Designing a minibinder against excinuclease ABC subunit C

The binder covers a largely helical surface of excinuclease ABC subunit C from Sphingomonadaceae, where exposed aromatic side chains lie among polar and charged ones. A structure prediction model supplies every structure and binding outcome described here; none is measured.

Target sequence: MKRAYLYIMTNKPFGTLYIGMTNTLPARIFQHKNGTGSDFCRKNGLDRLVYIEEYSSPHEAIRREKAMKAWKRRWKTDLIIKANPGWRDLWDDLNA

Starting binder, 83 residues: SPDATIDKLKDALIKEGVASKEDAEKMVEKHRPFFKKLLAKGKREMFLQVFFAAAAAVPKNKPAFLKLASKFGVDMKGFLDDD

Computed backbone of the complex, before any changes:
Amino acid sequence: MKRAYLYIMTNKPFGTLYIGMTNTLPARIFQHKNGTGSDFCRKNGLDRLVYIEEYSSPHEAIRREKAMKAWKRRWKTDLIIKANPGWRDLWDDLNA
Amino acid sequence: SPDATIDKLKDALIKEGVASKEDAEKMVEKHRPFFKKLLAKGKREMFLQVFFAAAAAVPKNKPAFLKLASKFGVDMKGFLDDD
Repeated sequence: MKRAYLYIMTNKPFGTLYIGMTNTLPARIFQHKNGTGSDFCRKNGLDRLVYIEEYSSPHEAIRREKAMKAWKRRWKTDLIIKANPGWRDLWDDLNA
Repeated sequence: SPDATIDKLKDALIKEGVASKEDAEKMVEKHRPFFKKLLAKGKREMFLQVFFAAAAAVPKNKPAFLKLASKFGVDMKGFLDDD
């Protein structure tokens, strides 16, 4: 069964946000952290993983990504704060 | 040993024509400490994903890369299309 992940990258608390989705979360975050992911993440130094949502279907993750990209910034930052009030890099949890 | 595991995958990249010897060696040595850390923690699945993510930066042969990754249980098809 394929898993799909919606995730948010940033450079600092309340910083610039990048919303993405992938079925290979560790691989994709590693790319972003090494500057070989999206050009937007590289140009803006977005190397901190601050939010993750897991889905059983890529279709659901795509719908969520599209919806969230249309959200007000405050709604996105509120979502992050609720799940990750310290804006900690969740990458450490993946490789713990 | 972790080094033996890493070197086996490096050699496979070269043998299958996915990367030149020089590119494969450079990539592996850059990331070897992190690869060893993951393997030491028993995080084989994460190690494999990270290894092929690093290798994706220099692929000479995309079909061969995807085939090799799939052989190790890593589906990189959508990964190479991401941007």

At the start, the binder's second and third helices lie against target Pro26, Ala27, Phe30 and Trp91, while its tail reaches target Arg28. Each mutant carries substitutions in the binder and is compared with the parent, the best design so far.

With Met46→Tyr, predicted affinity decreases. In the third helix, methionine rests against target Pro26, Trp91, Leu94 and Asn95. Tyrosine keeps these neighbors and adds a hydrogen bond to Asn95, so the contacts do not explain the loss. A rigid ring may fit less comfortably than a flexible chain.

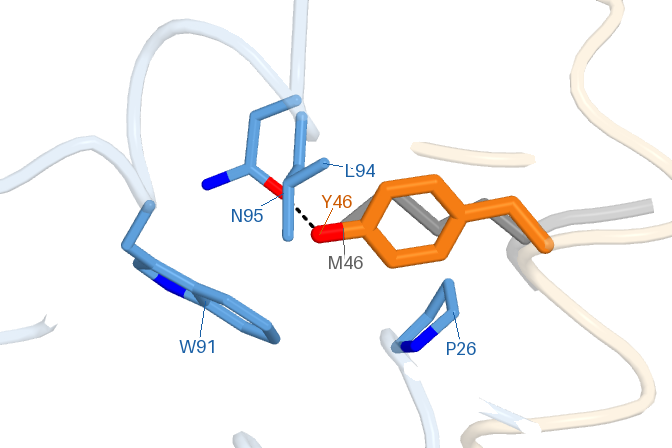
Met46→Tyr beside target Pro26, Trp91, Leu94 and Asn95, with the old side chain gray, the new one orange and target residues blue. Here and below, any dashes link polar atoms that lie close in one sampled model; the text counts only contacts that most of the models share.

Ala54→Phe + Phe79→Ala sharply decreases predicted affinity. In the parent, Ala54 in the third helix meets target Phe30, and Phe79 in the tail covers target Ala27, Arg28 and Gln31. The mutant cannot be placed reliably. Crowding at 54, lost packing at 79, or both could be responsible.

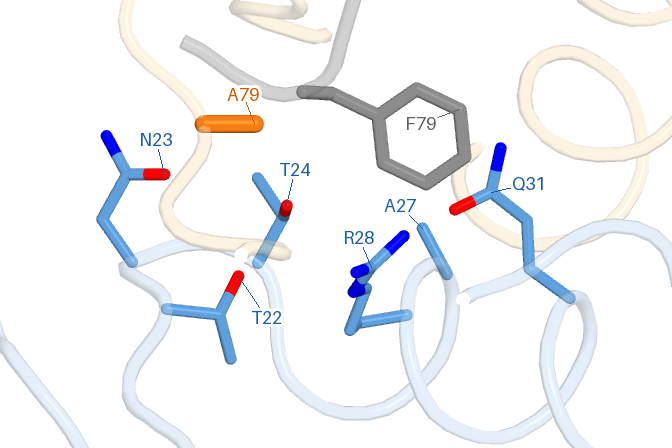
Phe79→Ala, with the mutant laid onto the parent's pose, near target Ala27, Arg28 and Gln31.

Val50→Ile + Lys62→Tyr leaves predicted affinity about the same. Valine touches target Phe30, and isoleucine also reaches target Pro26; position 62, in the fourth helix, has no lasting contact either way. The tail gains contacts while binder Met46 and Gln49 lose some, possibly an even trade. The parent stays.

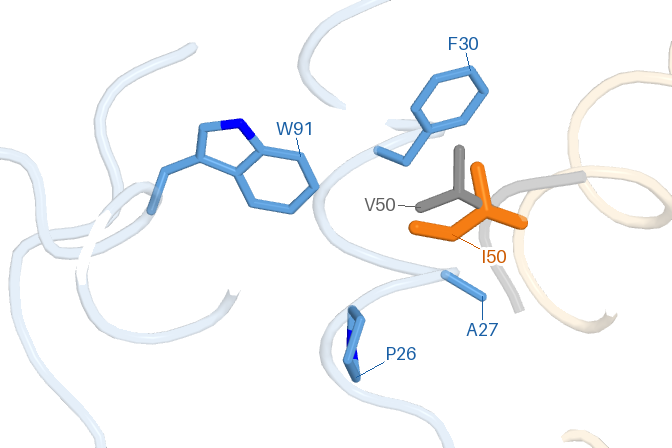
Val50→Ile near target Pro26, Ala27, Phe30 and Trp91.

With Phe79→Leu, predicted affinity increases. Leucine keeps the contacts with target Ala27 and Arg28 but gives up Gln31, and binder Asp83 gains a salt bridge to Arg28. The smaller side chain may let the acidic tail settle more favorably. This mutant becomes the parent.

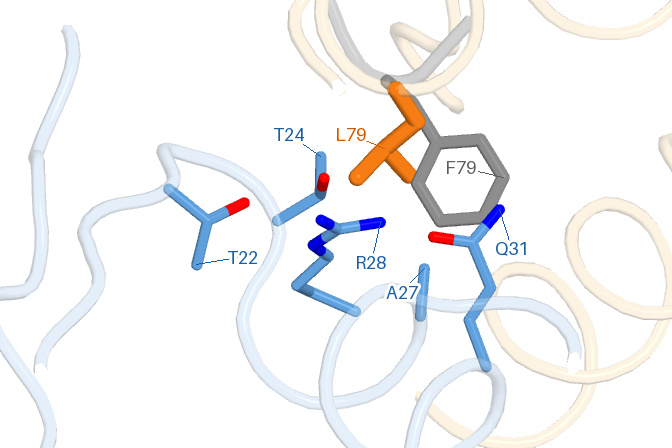
Phe79→Leu near target Ala27, Arg28 and Gln31.

Ile14→Val makes no appreciable difference to predicted affinity. Neither side chain engages the target from this position in the first helix, and the binder apparently tolerates losing a methyl group. The parent keeps isoleucine.

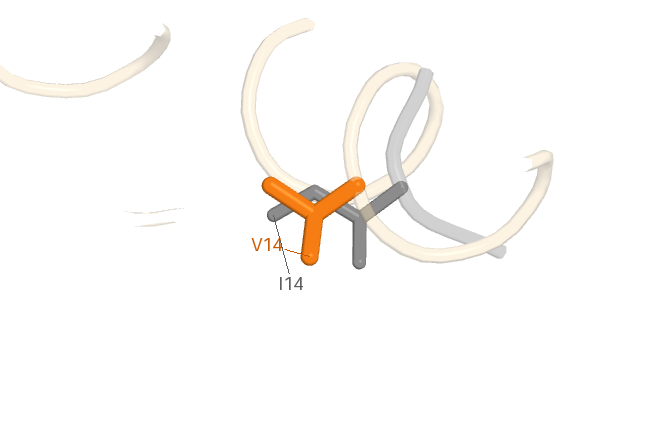
Ile14→Val, with no target residue close enough to draw.

For Gln49→His, predicted affinity decreases steeply. From the third helix, glutamine lies along target Thr24, Pro26 and Ala27 and hydrogen-bonds to the backbone of Ala27. Histidine retains only Thr24. Its shorter, stiffer side chain probably cannot put a polar group in the same place.

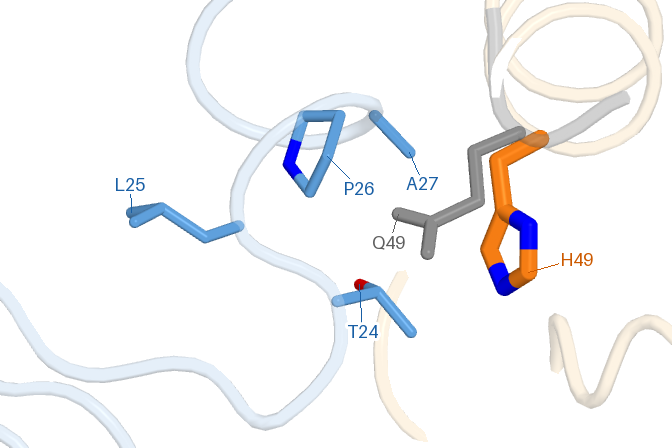
Gln49→His beside target Thr24, Pro26 and Ala27.

Ala53→Asp brings a large decrease in predicted affinity. This third-helix alanine sits against target Ala27, and with aspartate the model finds no dependable binding arrangement. A carboxylate here would probably have to shed water without gaining a compensating partner.

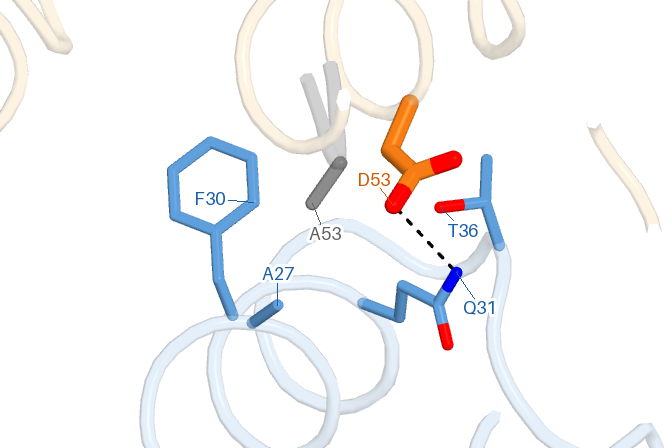
Ala53→Asp near target Ala27, Phe30, Gln31 and Thr36.

Under Ala53→Met, predicted affinity decreases greatly, and the binder's placement is again uncertain. Methionine is uncharged, so charge cannot account for both results at this position. The likelier shared cause is size: alanine facing target Ala27 seems to leave little spare room.

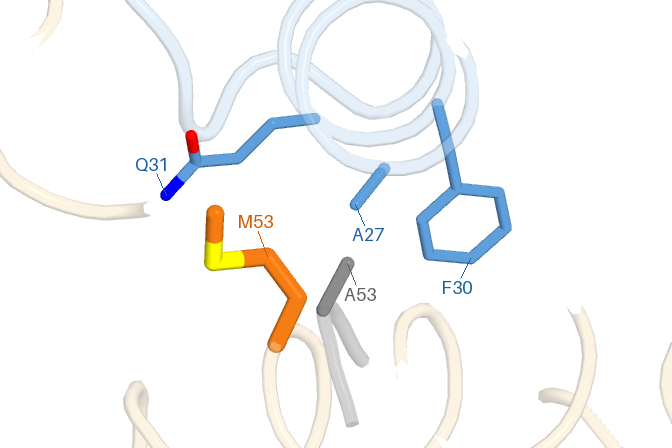
Ala53→Met near target Ala27, Phe30 and Gln31.

Val50→Met + Asp75→Ser decreases predicted affinity by a wide margin. Methionine extends beyond target Phe30 to Pro26 and Ala27, while serine loses the loop aspartate's faint contact with target Asn23 and Thr24. Despite some gains elsewhere, binder Met46 loses target Trp91 and Leu94, and binder Gln49 loses target Thr24. The longer chain may displace its neighbors, though the two substitutions cannot be separated.

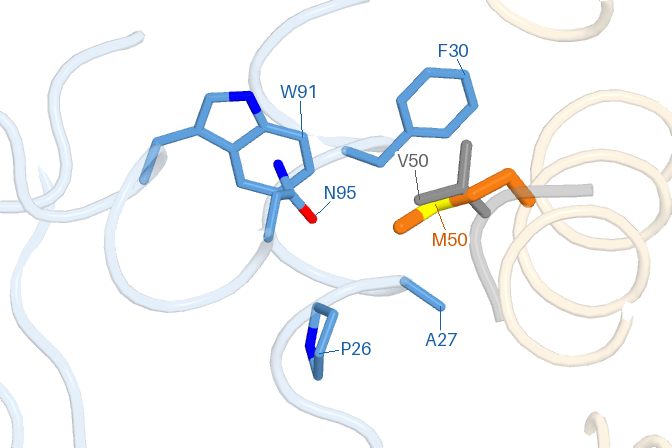
Val50→Met near target Pro26, Ala27, Phe30 and Trp91.

With Val50→Lys, the decrease in predicted affinity is large. Valine's contact with target Phe30 gives way to a complex the model cannot settle on. Lysine is long and charged, and both properties probably suit this close, nonpolar site poorly.

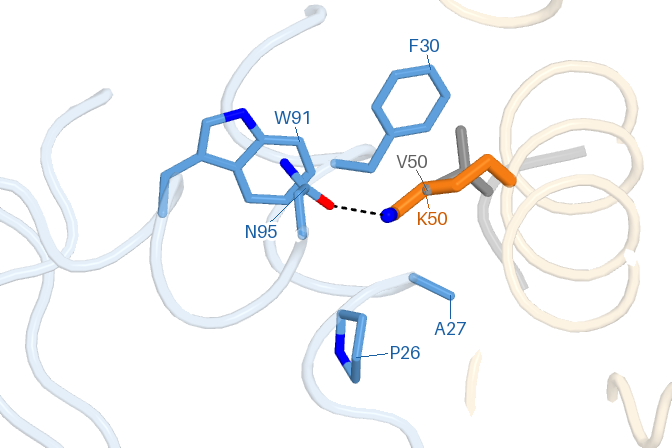
Val50→Lys near target Pro26, Ala27, Phe30 and Trp91.

Phe34→His + Ala56→Val decreases predicted affinity. In the second helix, phenylalanine meets target Phe30, Trp91 and Asn95; histidine keeps only the aromatic partners. Position 56 just grazes target Gln31 before and after, and binder Leu79 picks up that residue. A more polar ring at 34 is a plausible cause, but is not tested alone.

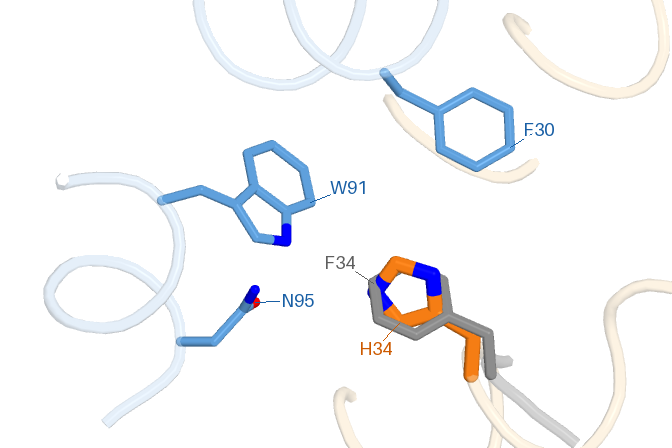
Phe34→His beside target Phe30, Trp91 and Asn95.

After Lys41→Arg, predicted affinity is essentially unchanged. The second-helix lysine only brushes target Asn95 in this parent, whereas arginine hydrogen-bonds to its backbone. Such a bond may do little more than replace one with water. Lysine is retained.

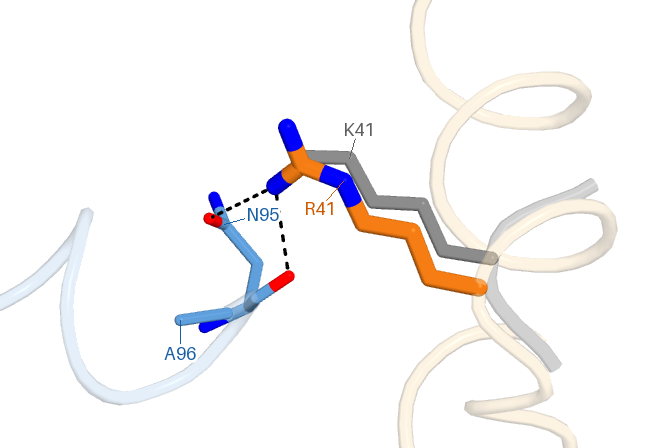
Lys41→Arg near target Asn95 and Ala96.

With Gln49→Ser, predicted affinity decreases. Serine scarcely reaches target Ala27, giving up glutamine's packing and its hydrogen bond to the target backbone. The penalty is milder than with histidine, perhaps because a small side chain leaves a gap without also getting in the way.

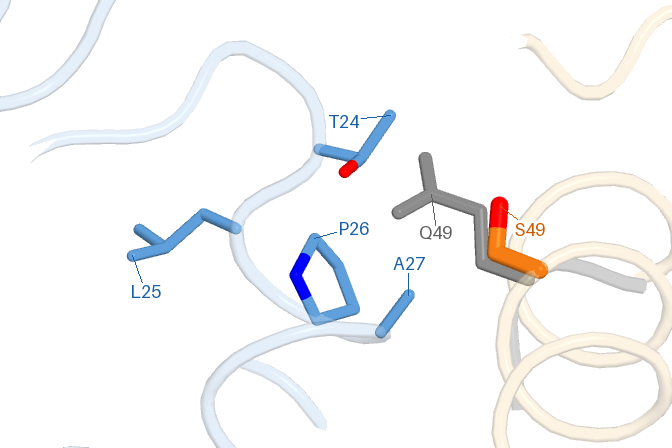
Gln49→Ser beside target Thr24, Pro26 and Ala27.

Lys43→Leu + Ala56→Asp produces a steep decrease in predicted affinity. From the loop before the third helix, lysine lies against target Asn95 and Ala96 and hydrogen-bonds to the backbone of Ala96, while Ala56 skims target Gln31. No trustworthy complex emerges for the mutant. Either the lost lysine or the new charge could matter.

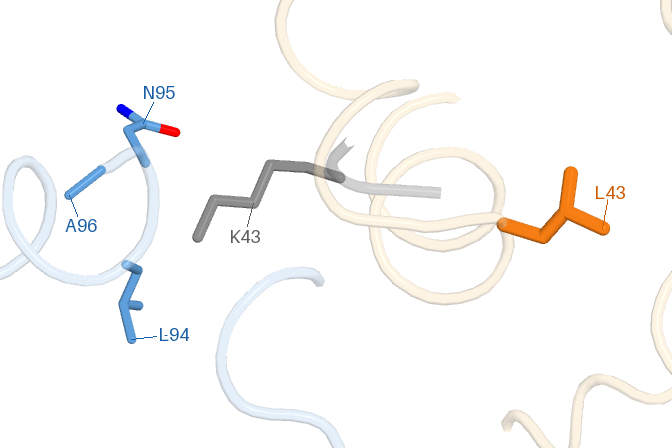
Lys43→Leu, with the mutant laid onto the parent's pose, near target Leu94, Asn95 and Ala96.

For Lys43→Ile, predicted affinity decreases sharply. Isoleucine holds none of lysine's contacts, and binder Phe34 loses target Asn95, although binder Lys41 and Leu79 gain some packing. This single substitution suggests that lysine's reach and amino group matter. Its positive charge may also suit the carboxyl end of the target chain at Ala96.

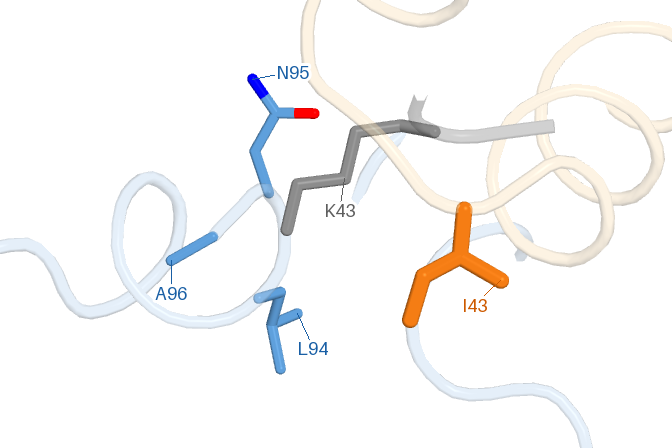
Lys43→Ile near target Leu94, Asn95 and Ala96.

Asp75→Ile decreases predicted affinity. Aspartate lightly touches target Asn23 and Thr24, and isoleucine just reaches Thr24. So small a change in contacts explains little, though aspartate may help shape the binder's loop or complement nearby target Lys2.

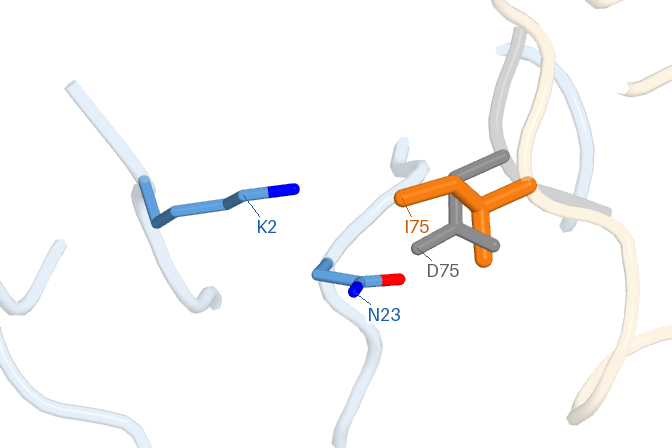
Asp75→Ile near target Lys2 and Asn23.

With Ala69→Ser + Leu79→Asn, predicted affinity increases. Position 69, in the fourth helix, stays clear of the target. Asparagine leaves leucine's place against target Ala27 and Arg28 and lies loosely by Asn23 and Thr24, while binder Ala53 gains target Gln31. An amide may suit these polar surroundings, but neither substitution can be credited alone. Both pass into the new parent.

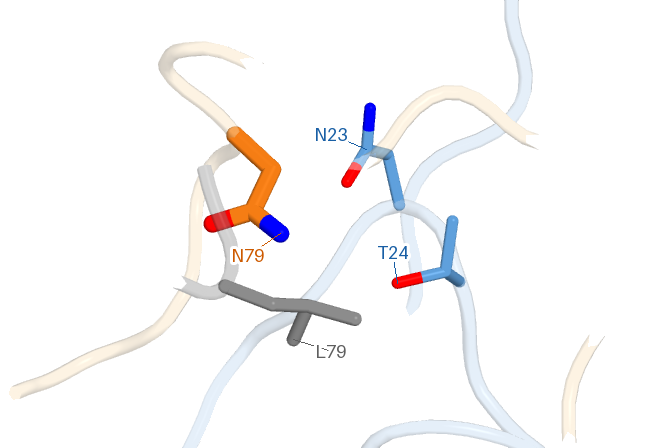
Leu79→Asn, with the old binder laid onto the new pose, near target Asn23 and Thr24.

For Lys37→Ser, predicted affinity increases. Neither residue makes a persistent target contact from the second helix, and binder Ala53 loses its contact with target Gln31. The contacts do not account for the gain, which may be indirect. Serine is carried forward.

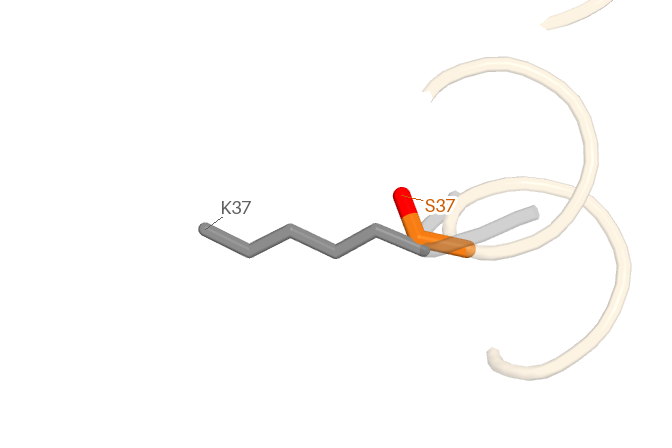
Lys37→Ser, with no target residue close enough to draw.

This last mutant is the best design overall. It differs from the start by Lys37→Ser + Ala69→Ser + Phe79→Asn, with a large increase in predicted affinity and a confidently modelled interface.

Final binder: SPDATIDKLKDALIKEGVASKEDAEKMVEKHRPFFKSLLAKGKREMFLQVFFAAAAAVPKNKPAFLKLSSKFGVDMKGNLDDD

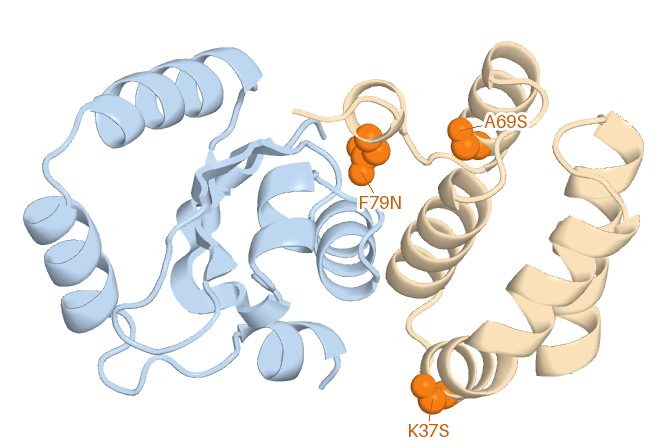
The final complex, with the target pale blue, the binder pale orange and side chains that differ from the start as orange spheres.

The predictions favor a close, nonpolar fit around target Pro26, Ala27, Phe30 and Trp91. The binder supplies it with phenylalanine at 34, flexible methionine at 46, a compact branched residue at 50 and alanines at 53 and 54. Around that core, they favor polar side chains with reach: binder Gln49 for the backbone of target Ala27, and binder Lys43 for that of target Ala96. Lysine and arginine serve about equally at 41.

In the tail, the predictions favor leucine over phenylalanine at 79, and then asparagine when accompanied by Ser69. In the final model, binder Asn79 hydrogen-bonds to target Thr24 and Gln31, binder Asp75 bonds to target Asn23, and binder Asp83 pairs with target Arg28 and Tyr18. Serine is preferred to lysine at 37, for reasons that remain unclear.

The changes to avoid, by these predictions, are added bulk or charge at 53, lysine at 50, tyrosine at 46, shorter side chains at 49, and branched hydrophobic residues at 43 or 75.